# Exploring a minibinder against a DUF2007 domain-containing protein

The target is a DUF2007 domain-containing protein from Bacteroidota.

Target sequence: MKNNWIKVFSTEDAYTAEILKQGLIESDIAAVVMNQRDSSYQTFGIVHILVHPDNIEKAEAYIRENNIA

Starting binder: SNNLSPEERAAADRRRKLMEVARLMNKHPDDVNRALRLAVSGEMSIDDAIDELSAKRMPEVRALLPDVADDVEEQMGDLLRSFYDRAVAAANQ

The two are predicted to dock like this:
């Protein structure tokens, strides 16, 4: 529960996901990129950025302040 | 380091551990994705999938970062379980 990593962003653009992940990490916010390609869909690009619950508010503020889309 | 309070040092250690988990997971996406697929499909229990990923990825962490390896392993398992729980919840919807 307290250690369940939370999705703070989803995108079909792997480049945007990588930029967000790197920006969070440079701001000392641990972030993981996870591709939720799981089965019969095949398309991808749906990529999620997850952070630890301790960092949710910081990550959401970063995303807001940097207009990540 | 000796100019940090015990509380500040503990917080810095937690951040360092979380950053190592992120580095590990982001560096080995194929291993992580395989573990998740096997667990979500039911071919392997989530506990066994975490153990297999740990056996594959933790020896390097223990060699390089012995002081935090147990905590890194725990957080990696929690991260993988978080993804598993979401996937199972979505399938039940």
């Amino acid at each position: 529960m307290k250690n369940n990593w939370i999705k703070v962003f989803s995108t079909e653009d792997a480049y945007t996901a990588e930029i967000l992940k790197q920006g969070l990490i440079e701001s000392d916010i641990a972030a993981v990129v996870m591709n939720q390609r799981d089965s019969s869909y095949q398309t991808f690009g749906i990529v999620h950025i997850l952070v630890h619950p301790d960092n949710i508010e910081k990550a959401e503020a970063y995303i807001r302040e940097n207009n990540i889309a | 380091s000796n100019n940090l309070s015990p509380e500040e040092r503990a917080a810095a250690d937690r951040r360092r551990k979380l950053m190592e988990v992120a580095r590990l997971m982001n560096k080995h996406p194929d291993d992580v994705n395989r573990a998740l697929r096997l667990a979500v499909s039911g071919e392997m229990s989530i506990d066994d999938a975490i153990d297999e990923l740990s056996a594959k990825r933790m020896p390097e962490v223990r060699a390089l970062l012995p002081d935090v390896a147990d905590d890194v392993e725990e957080q990696m398992g929690d991260l993988l379980r978080s993804f598993y729980d979401r996937a199972v919840a979505a399938a039940n919807q």

All structures here are computer models, and every effect on binding is predicted from them rather than measured.

## Variant 1

Q: How does the starting binder respond to R15Y in helix 1 and N33F in helix 2?

A: The predicted effect is strongly negative, and no reliable binding pose emerges. Binder Asn33 only grazes the target, whereas Arg15 forms a salt bridge with target Asp28. Uncharged tyrosine cannot replace that bridge, a likely cost, though the bulky phenylalanine may also interfere.

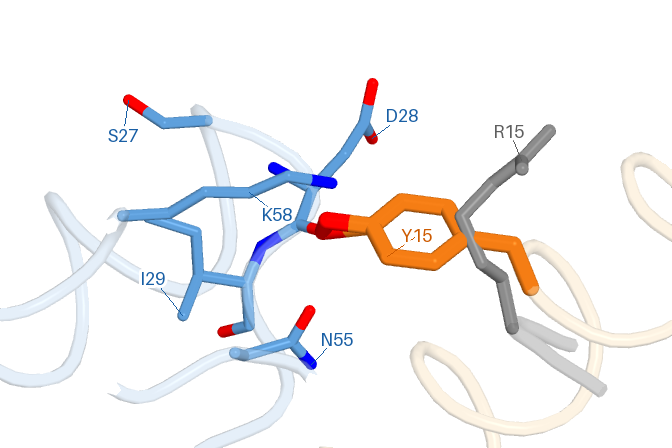
R15Y near target Asp28 and Ile29, with the old side chain gray, the new one orange and target residues blue. Only one of the repeated predictions is pictured each time, with dashes for its possible hydrogen bonds; some don't hold up in repeat predictions, and the text doesn't count them.

## Variant 2

Q: Returning to the start, what about S54M in helix 3 and R86D in helix 4?

A: The pair is predicted to stabilize the complex and is carried forward. Binder position 86 trades a hydrogen bond to the backbone of target Trp5 for a salt bridge with target Lys7, against which binder Phe83 now packs too. Position 54 has no lasting contact either way, so charge pairing is the likelier explanation.

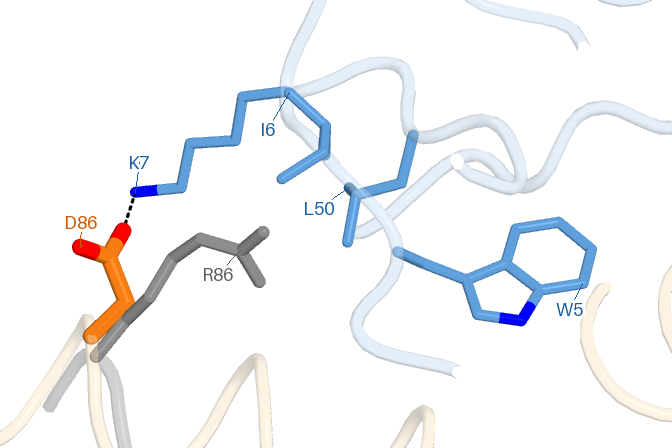
R86D beside target Trp5 and Lys7.

## Variant 3

Q: What happens when D78L and A87E are added in helix 4?

A: This variant scores above the best design so far and takes its place. Binder Leu78 gives up aspartate's hydrogen bond to target Asn3 but still rests against it. Where alanine merely brushed target Gln36, Glu87 packs against it and takes over the salt bridge to target Lys7 from binder Asp86. Binder Ser82 also meets target Trp5. Glutamate's reach may help, though neither mutation is tested alone.

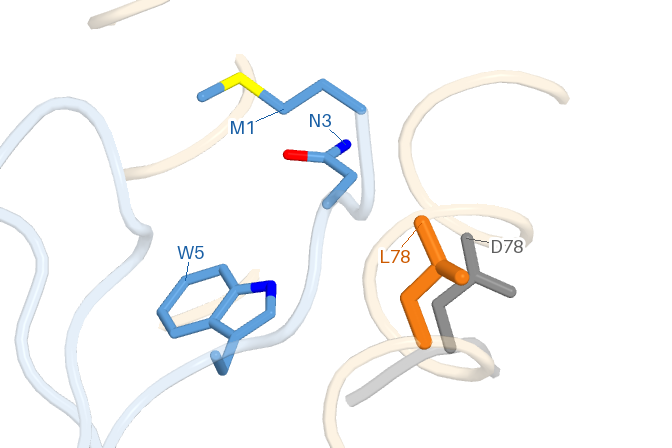
D78L with target Met1, Asn3 and Trp5.

## Variant 4

Q: How do N26D in helix 1 and Q75L in helix 4 fare?

A: They are predicted to diminish binding sharply and are dropped. Binder Asn26 hydrogen-bonds to the backbone of target Ala31 and Val33. Aspartate lacks the amide's hydrogen donor and loses these bonds; it pairs with target Lys21 but also approaches the like-charged Glu18. Meanwhile, binder position 75 loses its hydrogen bond to target Trp5. Either loss could matter.

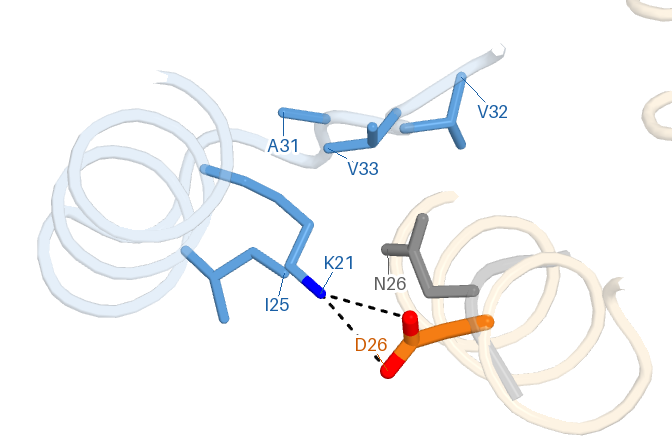
N26D facing target Lys21, Ala31 and Val33.

## Variant 5

Q: And if N26D comes with F83Y in helix 4 instead?

A: The predicted effect is negative, so neither is kept. Binder Asp26 again exchanges backbone bonds for mixed charges, which suggests that this site prefers an amide. The ring at position 83 keeps most of its partners but swaps target His48 for Gln36, while binder Leu36 and Leu79 lose touch with target Met34. Tyrosine's own contribution is uncertain.

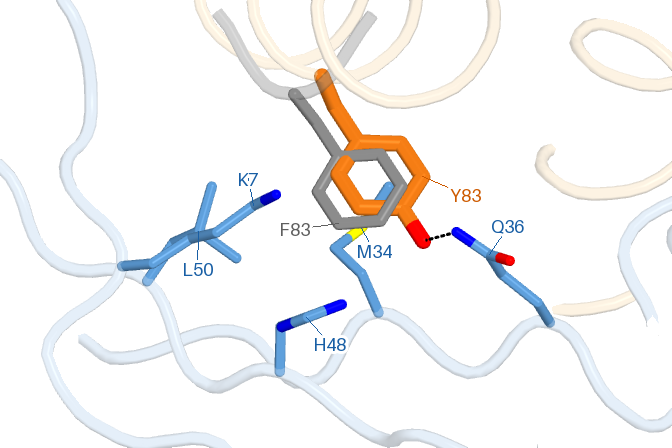
F83Y among target Lys7, Met34, Gln36, His48 and Leu50.

## Variant 6

Q: What follows from the neighbouring helix 4 mutations L78Y and L79K?

A: The variant scores far below the best design so far and cannot be placed on the target with confidence. Binder Leu78 had rested on target Asn3, and Leu79 among target Trp5, Val32, Met34 and Leu50. Burying a charged lysine in that oily patch is probably costly, although the larger tyrosine could contribute.

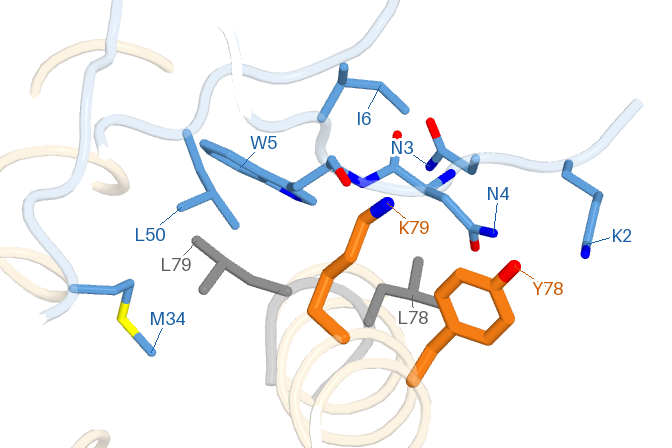
L79K and L78Y laid onto the earlier design's pose, near target Asn3, Trp5, Met34 and Leu50.

## Variant 7

Q: What do V40I in helix 2 and Q75L and A90E in helix 4 do together?

A: They are predicted to boost binding, and all three are retained. Binder Ile40 reaches target Tyr41, which the shorter valine did not. Leu75 replaces a hydrogen bond to target Trp5 with packing against Trp5 and Asn3, while binder position 90 still has no regular partner.

Elsewhere, binder Arg14 gains a salt bridge to target Asp54, and binder Lys17 and Leu18 meet target Met1, though some packing on target Trp5 and Met34 is lost. The benefit may therefore be spread across the interface. Q75L's presence here also casts more suspicion on N26D in variant 4.

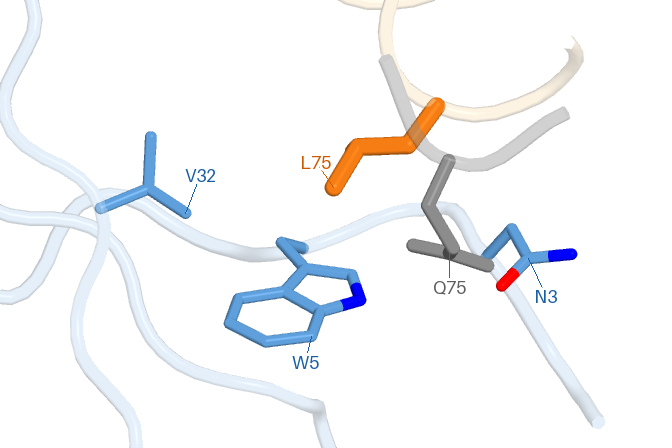
Q75L near target Asn3 and Trp5, with the old binder laid onto the new pose.

## Variant 8

Q: Suppose helix 1 now receives M25K and N26I. What happens?

A: The pair is predicted to destabilize the complex greatly, leaving no dependable pose. Lysine puts a charge where binder Met25 lay against the nonpolar target Val32, and isoleucine's side chain cannot reproduce Asn26's hydrogen bonds to the target backbone. Both look like chemical mismatches, and neither is kept.

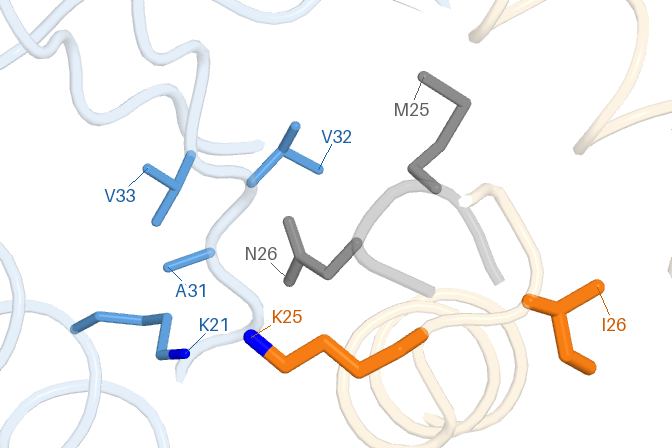
N26I and M25K laid onto the earlier design's pose, beside target Ala31, Val32 and Val33.

## Variant 9

Q: Where do M19V in helix 1 and R37N in helix 2 leave the design?

A: It scores far below the best design so far. Binder Met19 stretches across target Ile25, Asp28, Ile29 and Ala30, but valine reaches only Ala30. Asn37 likewise loses arginine's packing against target Asp38. Shorter side chains plausibly leave gaps, and valine is also less suited to a helix.

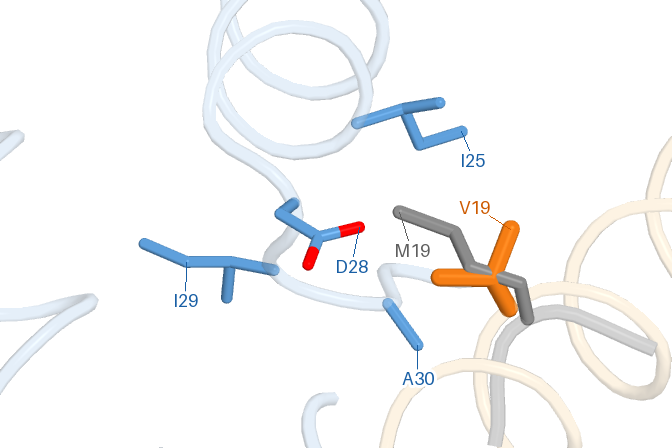
M19V opposite target Ile25, Asp28, Ile29 and Ala30.

## Variant 10

Q: What is the effect of F83L and E87S in helix 4?

A: They are predicted to diminish binding and are set aside. Binder Phe83 nestles among target Lys7, Met34, Gln36, His48 and Leu50; leucine retains only Met34. Ser87 loses glutamate's hydrogen bond to target Gln36 and its contact with Gln42. The pose shifts, perhaps because the smaller residues no longer hold this end of the helix in place.

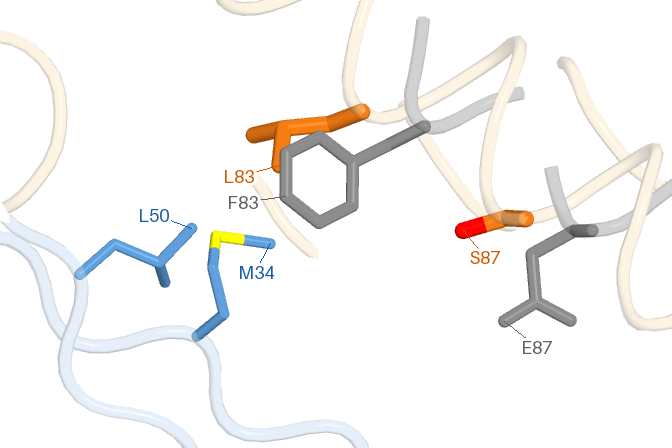
F83L and E87S with target Met34 and Leu50, the old binder laid onto the new pose.

## Variant 11

Q: How about R37L in helix 2 with E90R in helix 4?

A: The predicted effect is roughly neutral, and the best design so far stands. Binder Leu37 loses the contact with target Asp38 and just skims Ser39, while binder Arg90 scarcely reaches target Gln36. Unless the mutations offset each other, Arg37 seems dispensable, which points toward M19V as the main cost in variant 9.

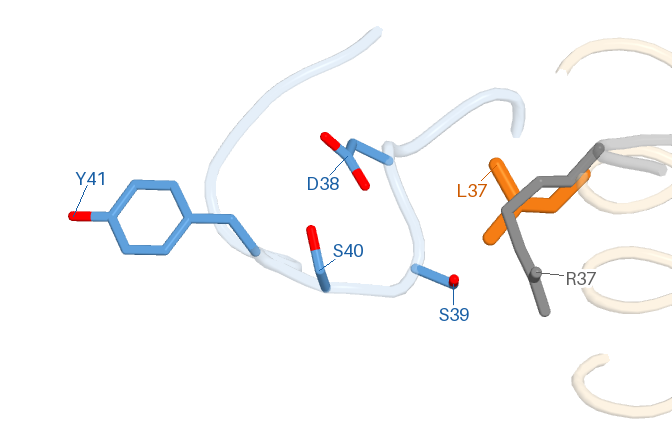
R37L along the target loop from Asp38 to Tyr41.

## Variant 12

Q: What comes of L36F in helix 2 plus L75Q and E90R in helix 4?

A: This set is predicted to destabilize the complex severely and is discarded. Binder Phe36 and Arg90, at previously unengaged positions, meet target Asn35 and Ile46 respectively. Gln75 hydrogen-bonds to the backbone of target Asn3 but gives up leucine's packing on Trp5. The pose shifts, parting binder Ala22 from target Trp5 and binder Asp71 from target Met1. The new contacts apparently fail to repay those displaced.

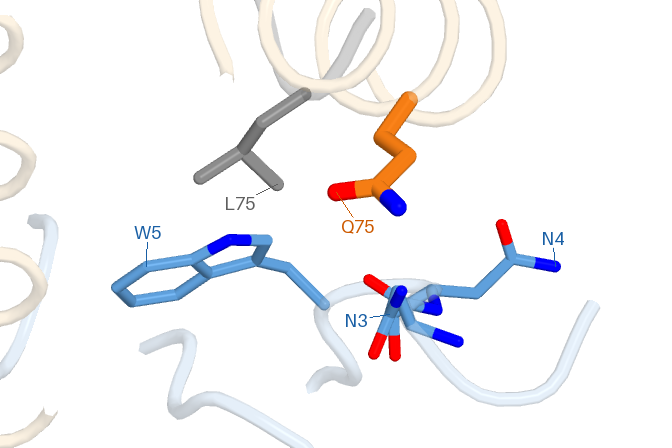
L75Q near target Asn3, Asn4 and Trp5, with the old binder laid onto the new pose.

## Variant 13

Q: How does the binder take to R14Q in helix 1 and D71E in helix 4?

A: The predicted effect is negative, and both are dropped. Binder Arg14 hydrogen-bonds to target His52 and pairs with Asp54, whereas neutral glutamine only brushes His52. Binder Asp71 packs against target Met1 and Asn3 and hydrogen-bonds to the latter; glutamate maintains none of this despite its identical charge. Both charge and length may matter here.

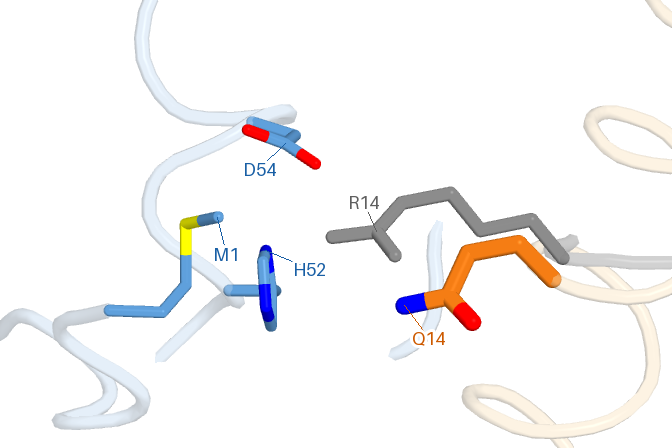
R14Q beside target Met1, His52 and Asp54.

## Variant 14

Q: What happens with M19L in helix 1 and I40Y in helix 2?

A: The variant scores about level with the best design so far, which stays. Binder Leu19 keeps target Asp28 and Ala30 but misses Ile25 and Ile29. Binder position 40 leaves target Tyr41 to pack against and hydrogen-bond with Gln36. Leucine may stand in for methionine better than valine does, or the tyrosine may make up a loss.

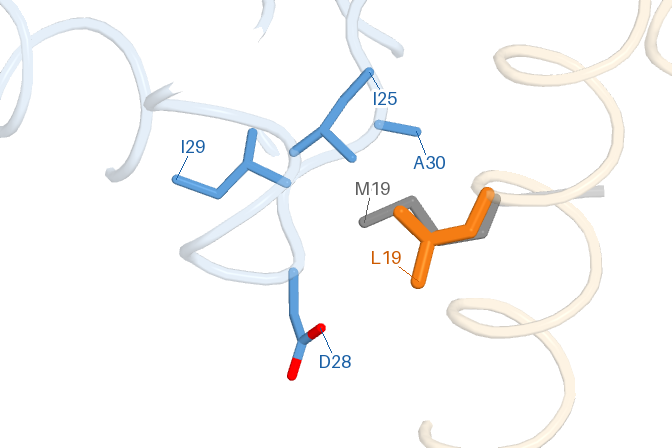
M19L facing target Ile25, Asp28, Ile29 and Ala30.

## Variant 15

Q: What should we expect from L36W in helix 2 and F83S in helix 4?

A: The pair is predicted to diminish binding and is not adopted. Binder Trp36 gains a contact with target Met34, but Met34 is also all that Ser83 retains of phenylalanine's partners. The pose shifts and helix 1 releases target Met1. Added bulk on helix 2 does not seem to replace the missing ring.

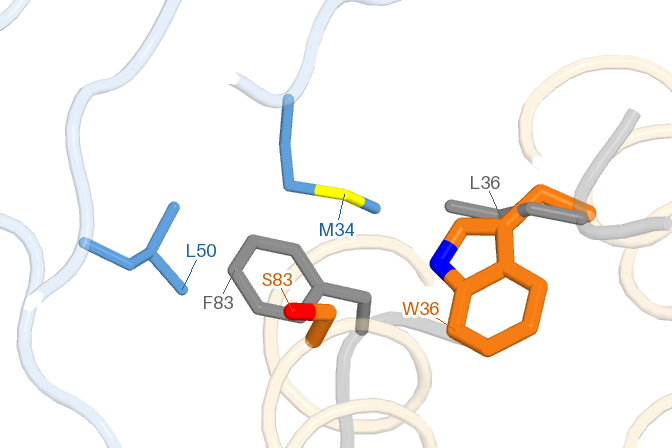
F83S and L36W near target Met34 and Leu50, with the old binder laid onto the new pose.

## Variant 16

Q: And R37Y in helix 2 with F83I in helix 4?

A: This combination scores below the best design so far. Binder position 37 switches from target Asp38 to Tyr41. Binder Ile83 holds target Met34, Gln36 and Leu50 but loses Lys7 and His48. Hydrophobicity alone may be insufficient where a broad, flat ring fits, although the tyrosine's role is not separated out.

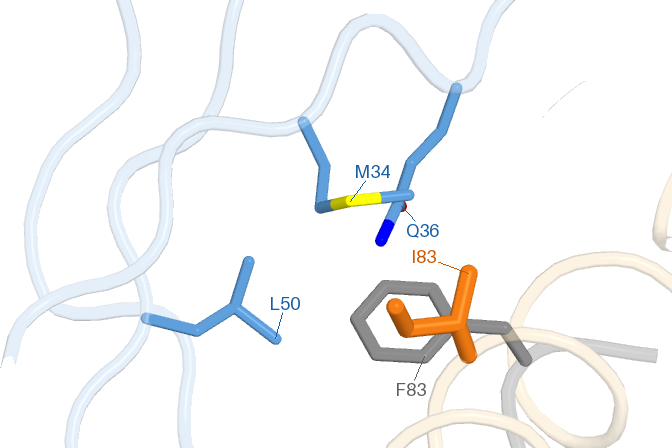
F83I against target Met34, Gln36 and Leu50, with the old binder laid onto the new pose.

## Variant 17

Q: How do D71E, F83D and E90I, all in helix 4, affect the complex?

A: They are predicted to destabilize it greatly, and none is kept. Binder Asp83 forms a salt bridge with target Lys7 but forfeits the ring's packing, probably a poor exchange on a largely nonpolar surface. Binder Glu71 retains only packing against target Asn3, binder position 90 remains unengaged, and the pose shifts.

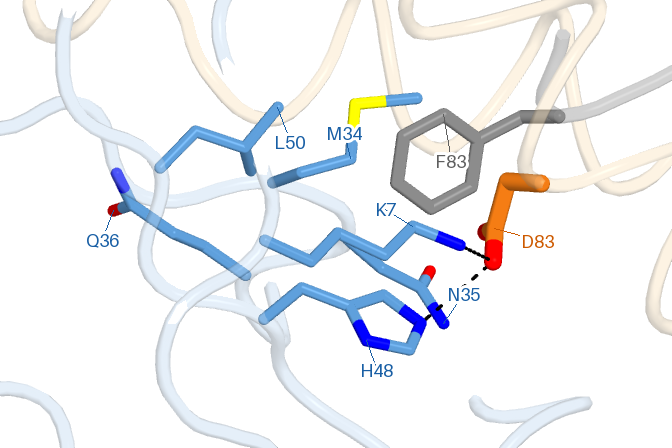
F83D among target Lys7, Met34, Gln36, His48 and Leu50.

## Variant 18

Q: What results from L64K in helix 3 with D71E in helix 4?

A: The predicted effect is negative. Binder position 64 has no persistent target contact before or after, while Glu71 loses aspartate's hold on target Met1 and Asn3. The pose shifts, and binder Lys17 and Leu18 leave target Met1, as in both other D71E variants. That recurrence suggests the shorter acid fits better, though an indirect effect of the lysine remains possible.

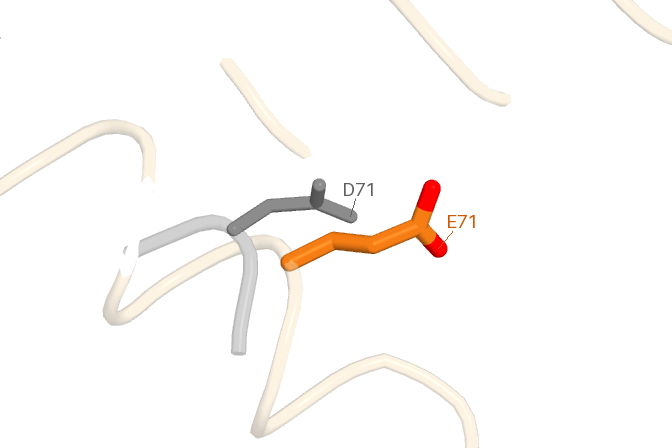
D71E with the old binder laid onto the new pose and no target residue close enough to draw.

## What this target wants from a binder

The best design overall is variant 7, which carries V40I, S54M, Q75L, D78L, R86D, A87E and A90E and scores far above the start.

Final binder: SNNLSPEERAAADRRRKLMEVARLMNKHPDDVNRALRLAISGEMSIDDAIDELMAKRMPEVRALLPDVADDVEELMGLLLRSFYDDEVAEANQ

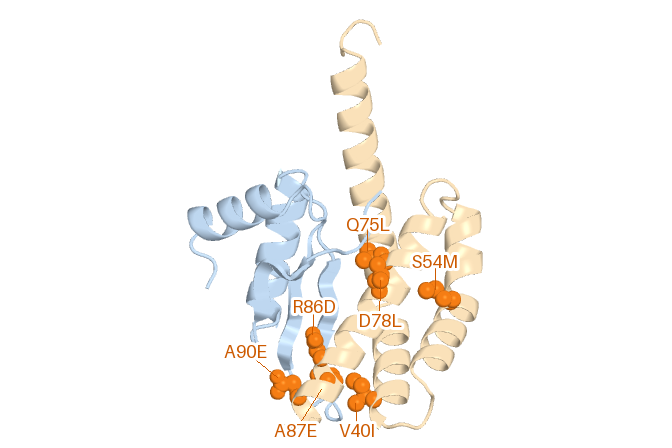
The final complex, with the target pale blue, the binder pale orange and side chains that differ from the start as orange spheres.

Because mutations always come in groups, each position's preference is an inference. On binder helix 1, the predictions favor arginines at 14 and 15, opposite target Asp54 and Asp28. They also favor long nonpolar side chains at 19 and 25, against target Ile25, Ala30 and Val32, and an asparagine at 26 to bond with the backbone of target Ala31 and Val33.

On helix 4, they favor a short aspartate at 71 and leucines at 75, 78 and 79, together covering target Met1, Asn3, Trp5 and Met34. Phenylalanine at 83 spans the patch around target Met34, His48 and Leu50, and every variant replacing it scores lower. Acids at 86 and 87 complement target Lys7 and Gln36. Binder positions 37, 40 and 90 appear more tolerant.

The predictions argue against placing charges at binder positions 25, 79 or 83, shrinking Met19 to valine, or giving up Asn26's amide or Phe83's ring, even in exchange for a new salt bridge.